The target is a thioredoxin family protein from Betaproteobacteria, or possibly one domain of it.

Target sequence: MKKSIWPLLLFVCLAVTLNSGAQAADRADQPYDESANAPAQVTQAFATAKAQGKRVLIVFGANWCGDCRMLDAEFKKPAMQSLLGANFVTVKINVGRFDKNLDVVKPYGDVIKKGIPSIVVATADRQLIYATSGGELADARGMGEDWIAEFFRGLAGKGLSR

Starting minibinder: SAAFRARMAKKVRAASFAVKFLLEQGDEEAARESAERFAELAPRDIRRERERRRETGGEGGEEED

Folding the sequences together gives this model.
Amino acid sequence: MKKSIWPLLLFVCLAVTLNSGAQAADRADQPYDESANAPAQVTQAFATAKAQGKRVLIVFGANWCGDCRMLDAEFKKPAMQSLLGANFVTVKINVGRFDKNLDVVKPYGDVIKKGIPSIVVATADRQLIYATSGGELADARGMGEDWIAEFFRGLAGKGLSR
Amino acid sequence: SAAFRARMAKKVRAASFAVKFLLEQGDEEAARESAERFAELAPRDIRRERERRRETGGEGGEEED
Repeated sequence: MKKSIWPLLLFVCLAVTLNSGAQAADRADQPYDESANAPAQVTQAFATAKAQGKRVLIVFGANWCGDCRMLDAEFKKPAMQSLLGANFVTVKINVGRFDKNLDVVKPYGDVIKKGIPSIVVATADRQLIYATSGGELADARGMGEDWIAEFFRGLAGKGLSR
Repeated sequence: SAAFRARMAKKVRAASFAVKFLLEQGDEEAARESAERFAELAPRDIRRERERRRETGGEGGEEED
């Protein structure tokens, strides 16, 4: 006689795990959280980077800024998310009309003076590695997505993926 | 056109910073790879701009840059 059958196999496989994609916490038209505690955002980013053996990418910008929103849209493309996620803990800091969270900007110099979006790359121990002090990204819409992708691929190249 | 040249100058400046960053990190291979990829983008953009002007100029059209 036989037995058996079944069944336990299929029941368990269906118990699903749905990653329903609740990615609504960061809206595309408002990628900067204007109510956030920016010093705490930065402190948490460095702590996470230390725990994960990564560097920190700080992005200074604002929701009114079209180039800032375009840059954020590029960051959300799958290839860019993978590249940045492998190399950085990324934190976005609202600077308002160049009048918010300037205490967070100040340790890195005049990095927003020539325009936003601007970035800082630092080690998990808060050593400055790179900053876009000359407004290099302030015309992100005019640069186009191919140039932006190669710019960040360069910054996140093999030398950054330690 | 003046607008195209201004955009290209900004792109080249950004590329120079990215390559310089990799050299300062001591990663000469990554810096070379980055520079090579940027070197592919600029001629492509210049070629596309020339083709647009040739199509417009060949028909008597105009581009305002």

All structures and outcomes here are computed predictions, and none has been tested at the bench.

## Variant 1: E29Y

E29Y replaces Glu29, in the binder's second helix, with tyrosine. The starting sequence is our first working design, and the model cannot place it reliably on the target, so Glu29 has no known partner.

Predicted affinity shows no real departure from the working design. Tyrosine offers a broad ring for packing, but the binder's position stays uncertain, and Glu29 is kept.

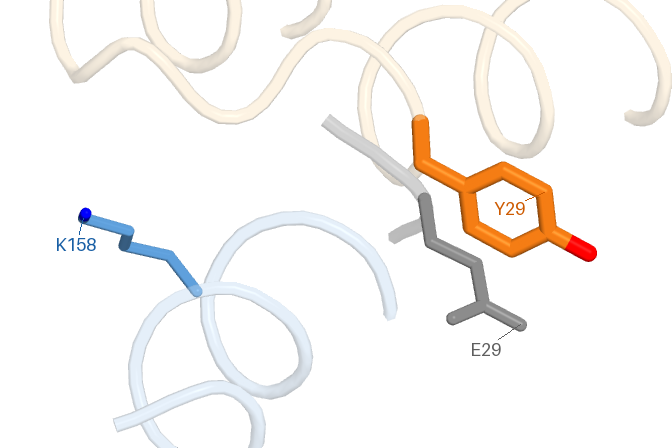
E29Y near the target's Lys158, with the old side chain in gray, the new one in orange and target residues in blue. The close-ups each come from a single predicted structure, whose polar contacts are dashed; the text counts only contacts that most of the models share.

## Variant 2: L41H

L41H puts histidine in place of Leu41, also in the second helix and also without assignable contacts.

Predicted binding drops, and Leu41 stays. Neither version docks convincingly, so contacts cannot explain the decline. Trading a greasy, helix-friendly side chain for a polar ring may weaken the fold or a potential binding surface.

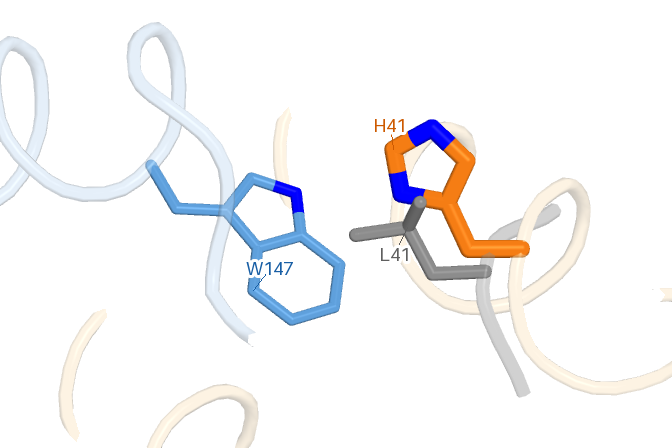
L41H and the target's Trp147, with the old binder overlaid on the new pose.

## Variant 3: F21L

In the binder's first helix, F21L swaps an aromatic ring for a smaller hydrophobic side chain. What Phe21 touches is unresolved at this stage.

The modelled interface is plausibly as stable as before, and Phe21 remains. A tie between two poorly placed binders says little about what the position needs.

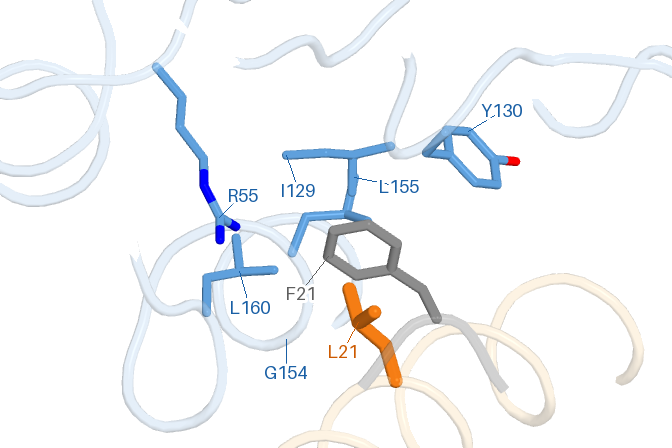
F21L with target residues including Ile129, Tyr130, Gly154 and Leu155.

## Variant 4: F38N

F38N turns Phe38, a large hydrophobic residue in the second helix with no established partner, into a small polar one.

The variant's predicted affinity decreases, so it is set aside. There is still no dependable pose to interpret, but asparagine gives up much nonpolar surface and is a poor helix former, and either could contribute.

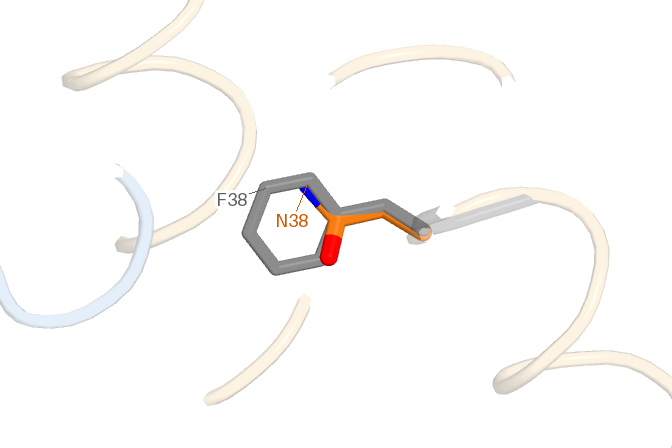
F38N with the old binder overlaid on the new pose and no target residue near enough to draw.

## Variant 5: V12F

V12F enlarges Val12 in the first helix, where no target contacts can yet be trusted.

Per the model, this probably does not alter affinity. The extra hydrophobic bulk leaves the docking unresolved, and the working design keeps its valine.

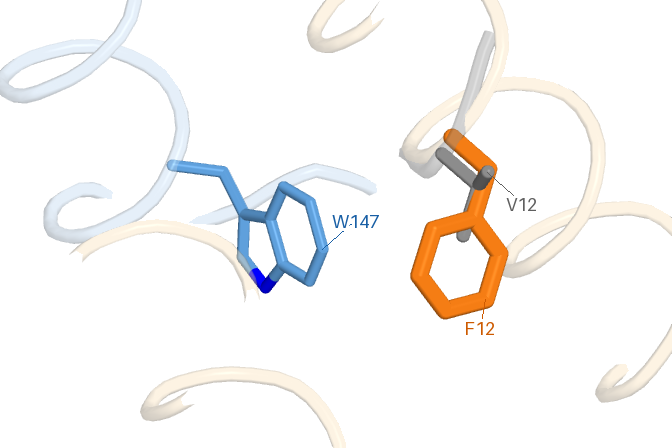
V12F alongside the target's Trp147.

## Variant 6: R44K

R44K exchanges one positive side chain for another in the second helix. Arg44 has no defined partner so far.

Once it is introduced, the binder is predicted to be neither tighter nor weaker. The pose stays uncertain, unsurprisingly for such a conservative substitution, and Arg44 is retained.

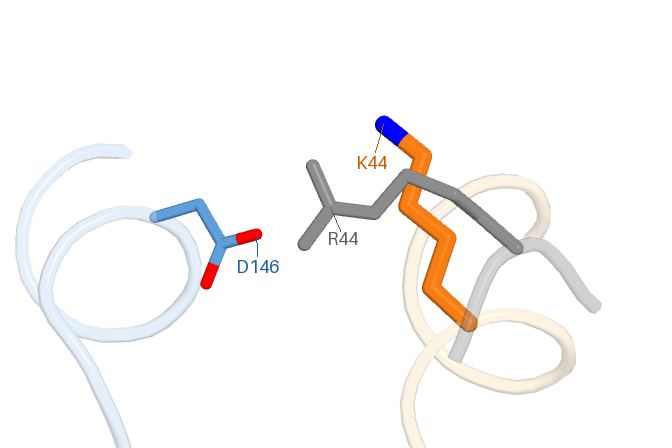
R44K alongside the target's Asp146.

## Variant 7: R37Y

R37Y replaces the charged Arg37 in the second helix with a neutral aromatic residue. The arginine's contacts are unknown at this point.

Computed affinity is about the same as for the working design, which keeps Arg37. With neither version settled on the target, the tie does not show that the charge is dispensable.

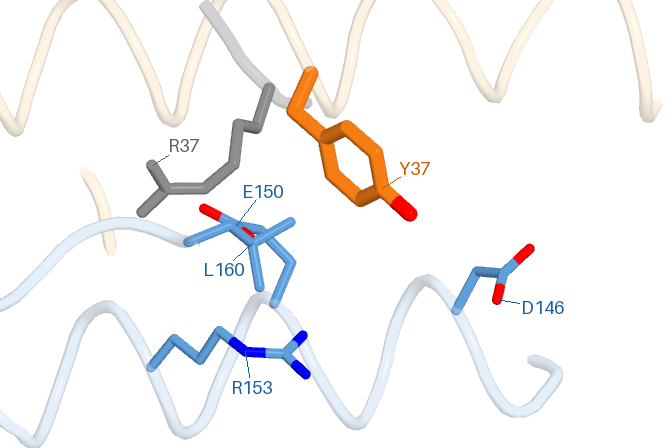
R37Y with the target's Asp146, Glu150, Arg153 and Leu160.

## Variant 8: K11R

K11R keeps the positive charge of Lys11, in the first helix, but gives it a broader tip. The lysine has no reliable contacts yet.

Predicted binding stays level. Arginine does not settle the binder into a clear position either, so Lys11 carries on.

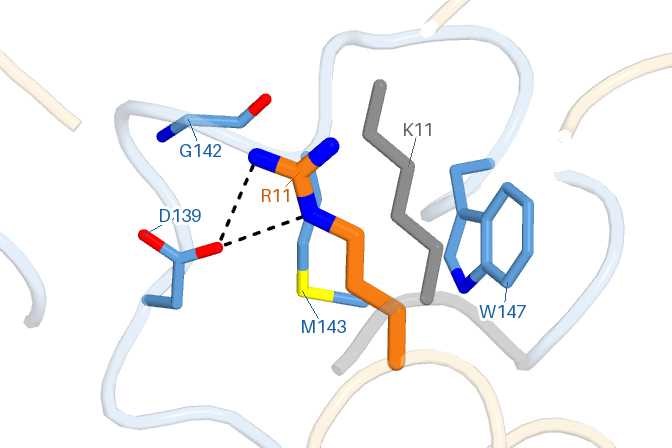
K11R with the target's Asp139, Gly142, Met143 and Trp147.

## Variant 9: R13F

R13F replaces the long, charged Arg13 in the first helix with a hydrophobic ring. The arginine has no identifiable partner on the target.

The predicted interface is far more stable, and R13F becomes the working design. The binder now has a credible pose, with Phe13 lying against Gly134 in a target loop. Glycine has no side chain, so its exposed backbone may give a flat ring a good resting place. That one contact may not explain so large a gain, and losing the arginine could matter too.

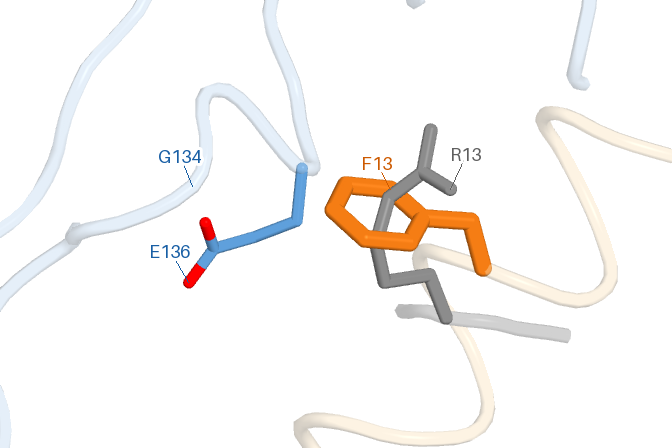
R13F with the target's Gly134 and Glu136.

## Variant 10: E33P

E33P puts proline into the binder's second helix in place of Glu33, which makes no consistent contact with the target.

Predicted affinity decreases sharply, and the variant is discarded. The binder no longer has a dependable pose. Proline lacks the backbone NH that a helix needs for hydrogen bonding, so it probably distorts this one. A residue can matter to the interface without touching the target.

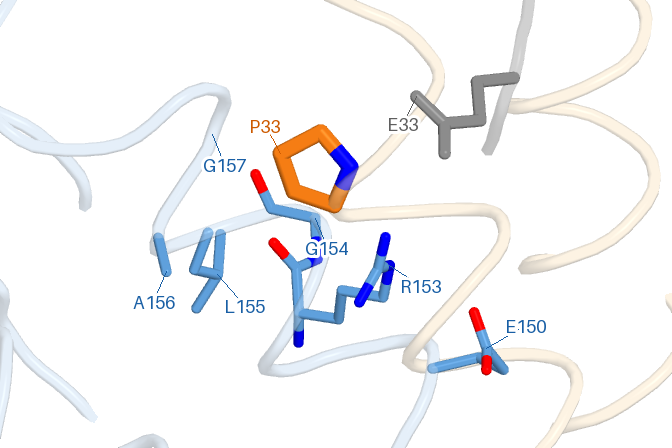
E33P, overlaid on the earlier design's pose, with target residues including Glu150, Arg153 and Gly154.

## Variant 11: K11F

K11F places a phenyl ring in the first helix, where the binder's Lys11 rests against the target's helical residues Met143 and Trp147.

Per the model, this probably lowers affinity by a wide margin, so Lys11 stays. Phe11 still touches Trp147 but loses Met143. The binder's Ala14 gains contact with Trp147, while its Met8, Ala15 and Leu41 all lose theirs. A rigid ring seems to disturb the packing around the tryptophan, whereas a long, flexible chain can fit alongside its neighbors.

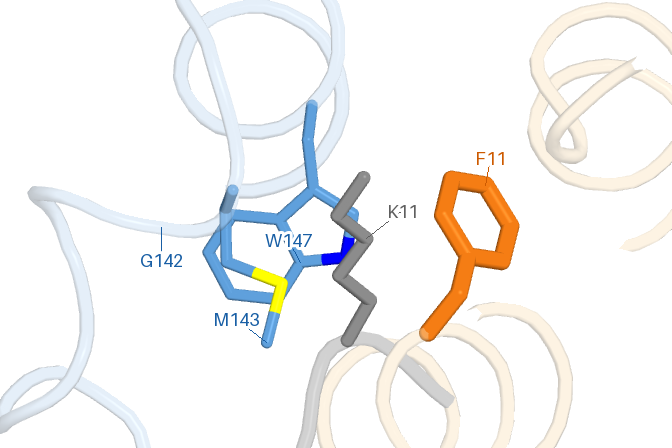
K11F with the target's Gly142, Met143 and Trp147.

## Variant 12: R37W

R37W installs tryptophan in the second helix. In the working design, Arg37 lies against the target's Glu150 and Arg153, forming a salt bridge with the first while sitting close to the like charge of the second.

With this substitution, the binder is predicted to be much weaker, and Arg37 is kept. The pose becomes uncertain again. Losing the salt bridge and adding bulk probably outweigh any relief from repulsion. Tyrosine made no difference here earlier, but that design had no settled interface to lose.

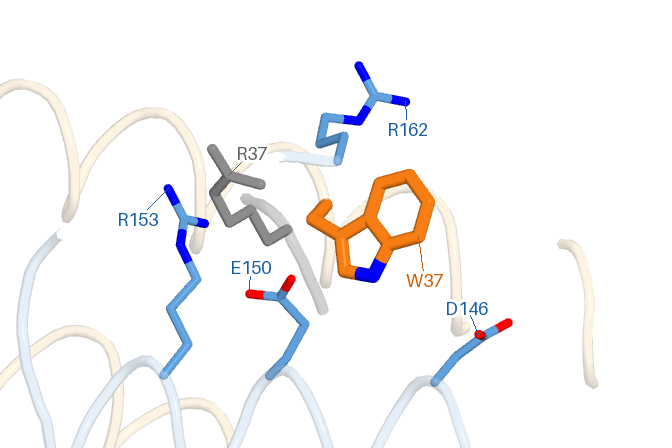
R37W with the target's Asp146, Glu150, Arg153 and Arg162.

## Variant 13: R7Q

R7Q removes a positive charge from the first helix, where the binder's Arg7 only grazes the target's Gly142.

Predicted affinity is essentially unchanged, and the substitution is not adopted. Gln7 sits more fully against Gly142 to no evident benefit, suggesting that this position asks little of its side chain.

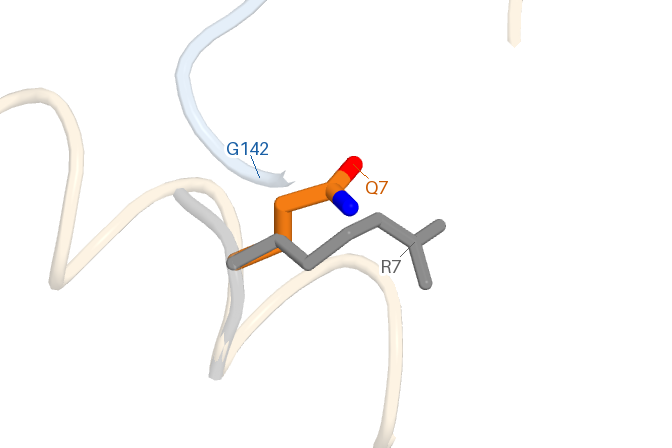
R7Q beside the target's Gly142.

## Variant 14: A18I

A18I enlarges Ala18 in the first helix, whose methyl group touches the target's Phe151.

Predicted binding rises, and A18I joins R13F in the working design. Ile18 keeps the Phe151 contact and also reaches Gly154 and Leu155 on the same target helix. The larger side chain probably fills hydrophobic space that alanine leaves open.

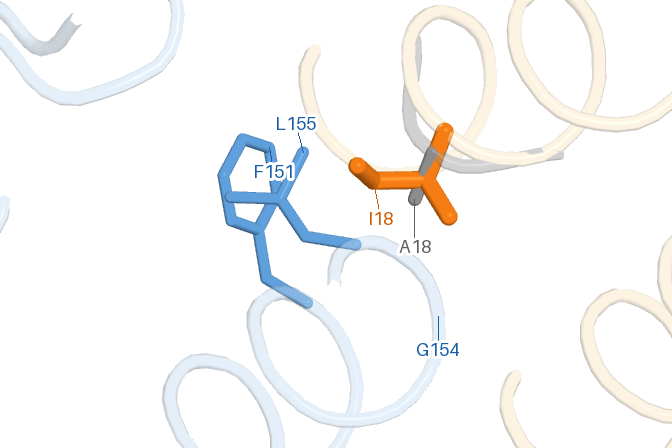
A18I with the target's Phe151, Gly154 and Leu155.

## Variant 15: A14G

A14G strips the methyl group from Ala14, which sits in the first helix against the target's Glu136 and Met143.

The modelled interface is far less stable, so Ala14 remains. Gly14 only brushes Trp147 and Phe151. The binder's Met8 loses Trp147, and its Lys10 loses both packing and a salt bridge with Asp139.

New contacts do not compensate: the binder's Arg7 pairs with Asp139, Lys11 hydrogen-bonds to the Met143 backbone, and Phe17 meets Tyr130. Glycine likely costs both a snug fit and some helix stability.

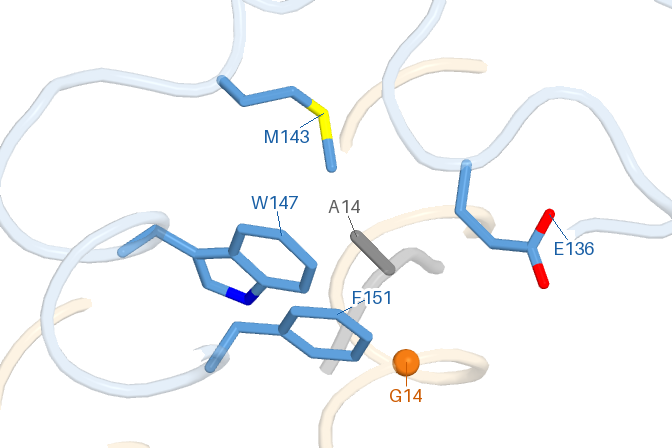
A14G with the target's Glu136, Met143, Trp147 and Phe151.

## Variant 16: F21H

F21H makes a ring in the first helix smaller and more polar. The binder's Phe21 nestles against Ile129 and Tyr130 on a target strand and Leu155 on a target helix.

The variant's predicted affinity decreases steeply, and Phe21 is kept. His21 makes only glancing contact with Arg55, Ile129 and Gly154, and the pose shifts. The binder's Met8, Lys10 and Phe13 lose packing contacts, while its Arg7, Lys11 and Phe17 find new ones. This hydrophobic patch probably suits a polar ring poorly. The earlier tie with leucine, before the binder had a clear pose, leaves open whether aromaticity matters.

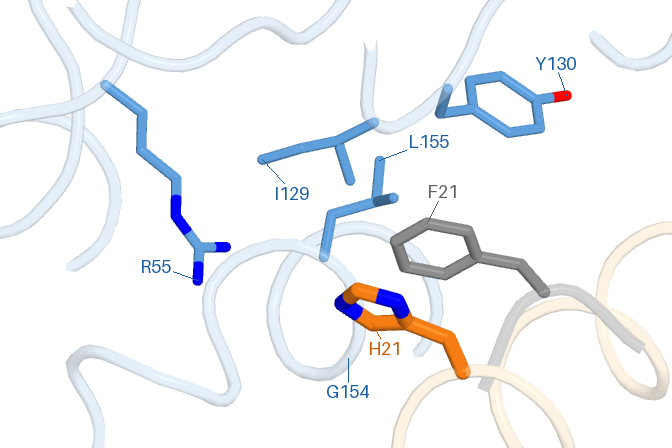
F21H with the target's Arg55, Ile129, Tyr130, Gly154 and Leu155.

## Variant 17: F17S

F17S substitutes a small hydroxyl side chain for Phe17 in the first helix, whose ring lies on the target's loop residues Gly134 and Glu136.

Per the model, this probably boosts affinity, and F17S enters the working design. Ser17 keeps contact with Glu136 and both touches and hydrogen-bonds to Tyr130. The binder's Ile18 now reaches Tyr130 too, and its Gln25 hydrogen-bonds to Arg55, although Lys10 stops packing against Asp139 and Ala14 against Met143. Removing the ring may let the helix settle closer to the target's strands, with serine better matched to its polar neighbors.

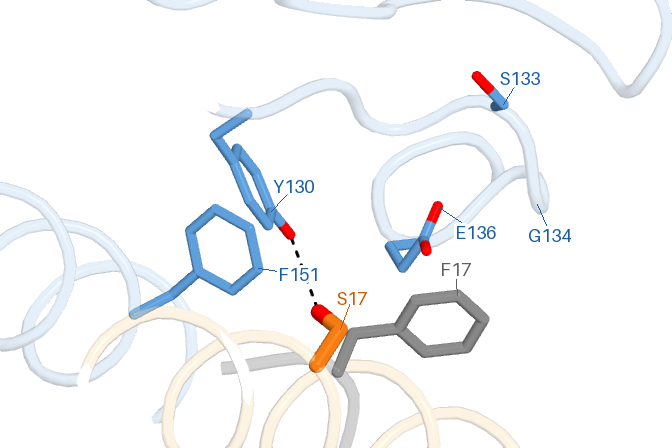
F17S with target residues including Tyr130, Gly134 and Glu136.

## Variant 18: D27E

D27E lengthens an acidic side chain in the binder's connecting loop, where Asp27 makes marginal contact with the target's Lys158.

The binder is predicted to be neither tighter nor weaker, so Asp27 stays. Glu27 has no lasting target contact, and a new hydrogen bond from the binder's Ser17 to Glu136 brings no net gain. This loop position appears to contribute little.

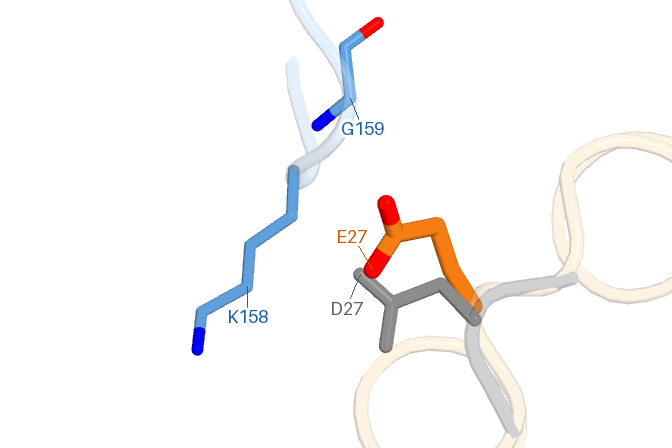
D27E with the target's Lys158 and Gly159.

## What this target wants

The best design is R13F/F17S/A18I, which has a confidently modelled interface and is predicted to bind far better than the starting sequence.

Final sequence: SAAFRARMAKKVFAASSIVKFLLEQGDEEAARESAERFAELAPRDIRRERERRRETGGEGGEEED

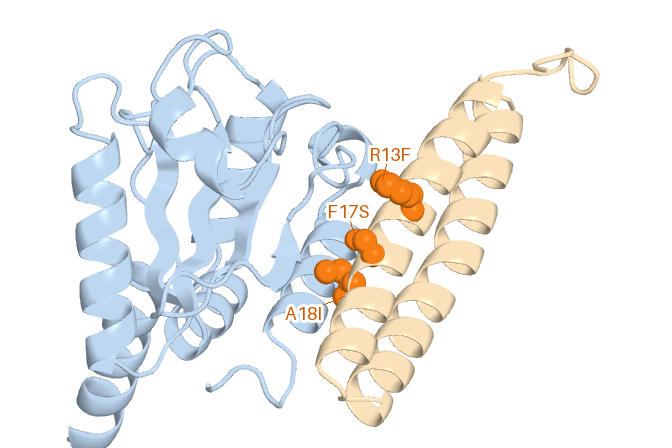
The final complex, with the target in pale blue, the binder in pale orange and the side chains that differ from the start as orange spheres.

The predictions favor a first helix that matches side-chain size to each patch of the target. That means a flat ring at binder position 13 against Gly134 and Glu136, a small alanine at 14, and a small hydrogen-bonding residue at 17 beside Tyr130. Positions 18 and 21 call for substantial hydrophobic side chains, covering the target's Ile129, Tyr130, Phe151 and Leu155 between them.

The target's Trp147 is a hub, contacted by the binder's Met8, the flexible Lys11, Phe38 and Leu41, with a hydrogen bond from Asp45. Polar replacements at 38 and 41 fare worse even before there is a clear pose, which fits this role.

Around that core, the model pairs positive binder residues with target acids: Lys10 with Asp139, Arg37 with Glu150, and Arg44 and Arg48 with Asp146. Of these, only Arg37 is tested in a well-placed binder.

The predictions argue against bulky rings at 11 and 37 in the docked binder, histidine at 21, and the helix-weakening glycine at 14 or proline at 33. Positions 7 and 27 appear to tolerate the modest changes tried.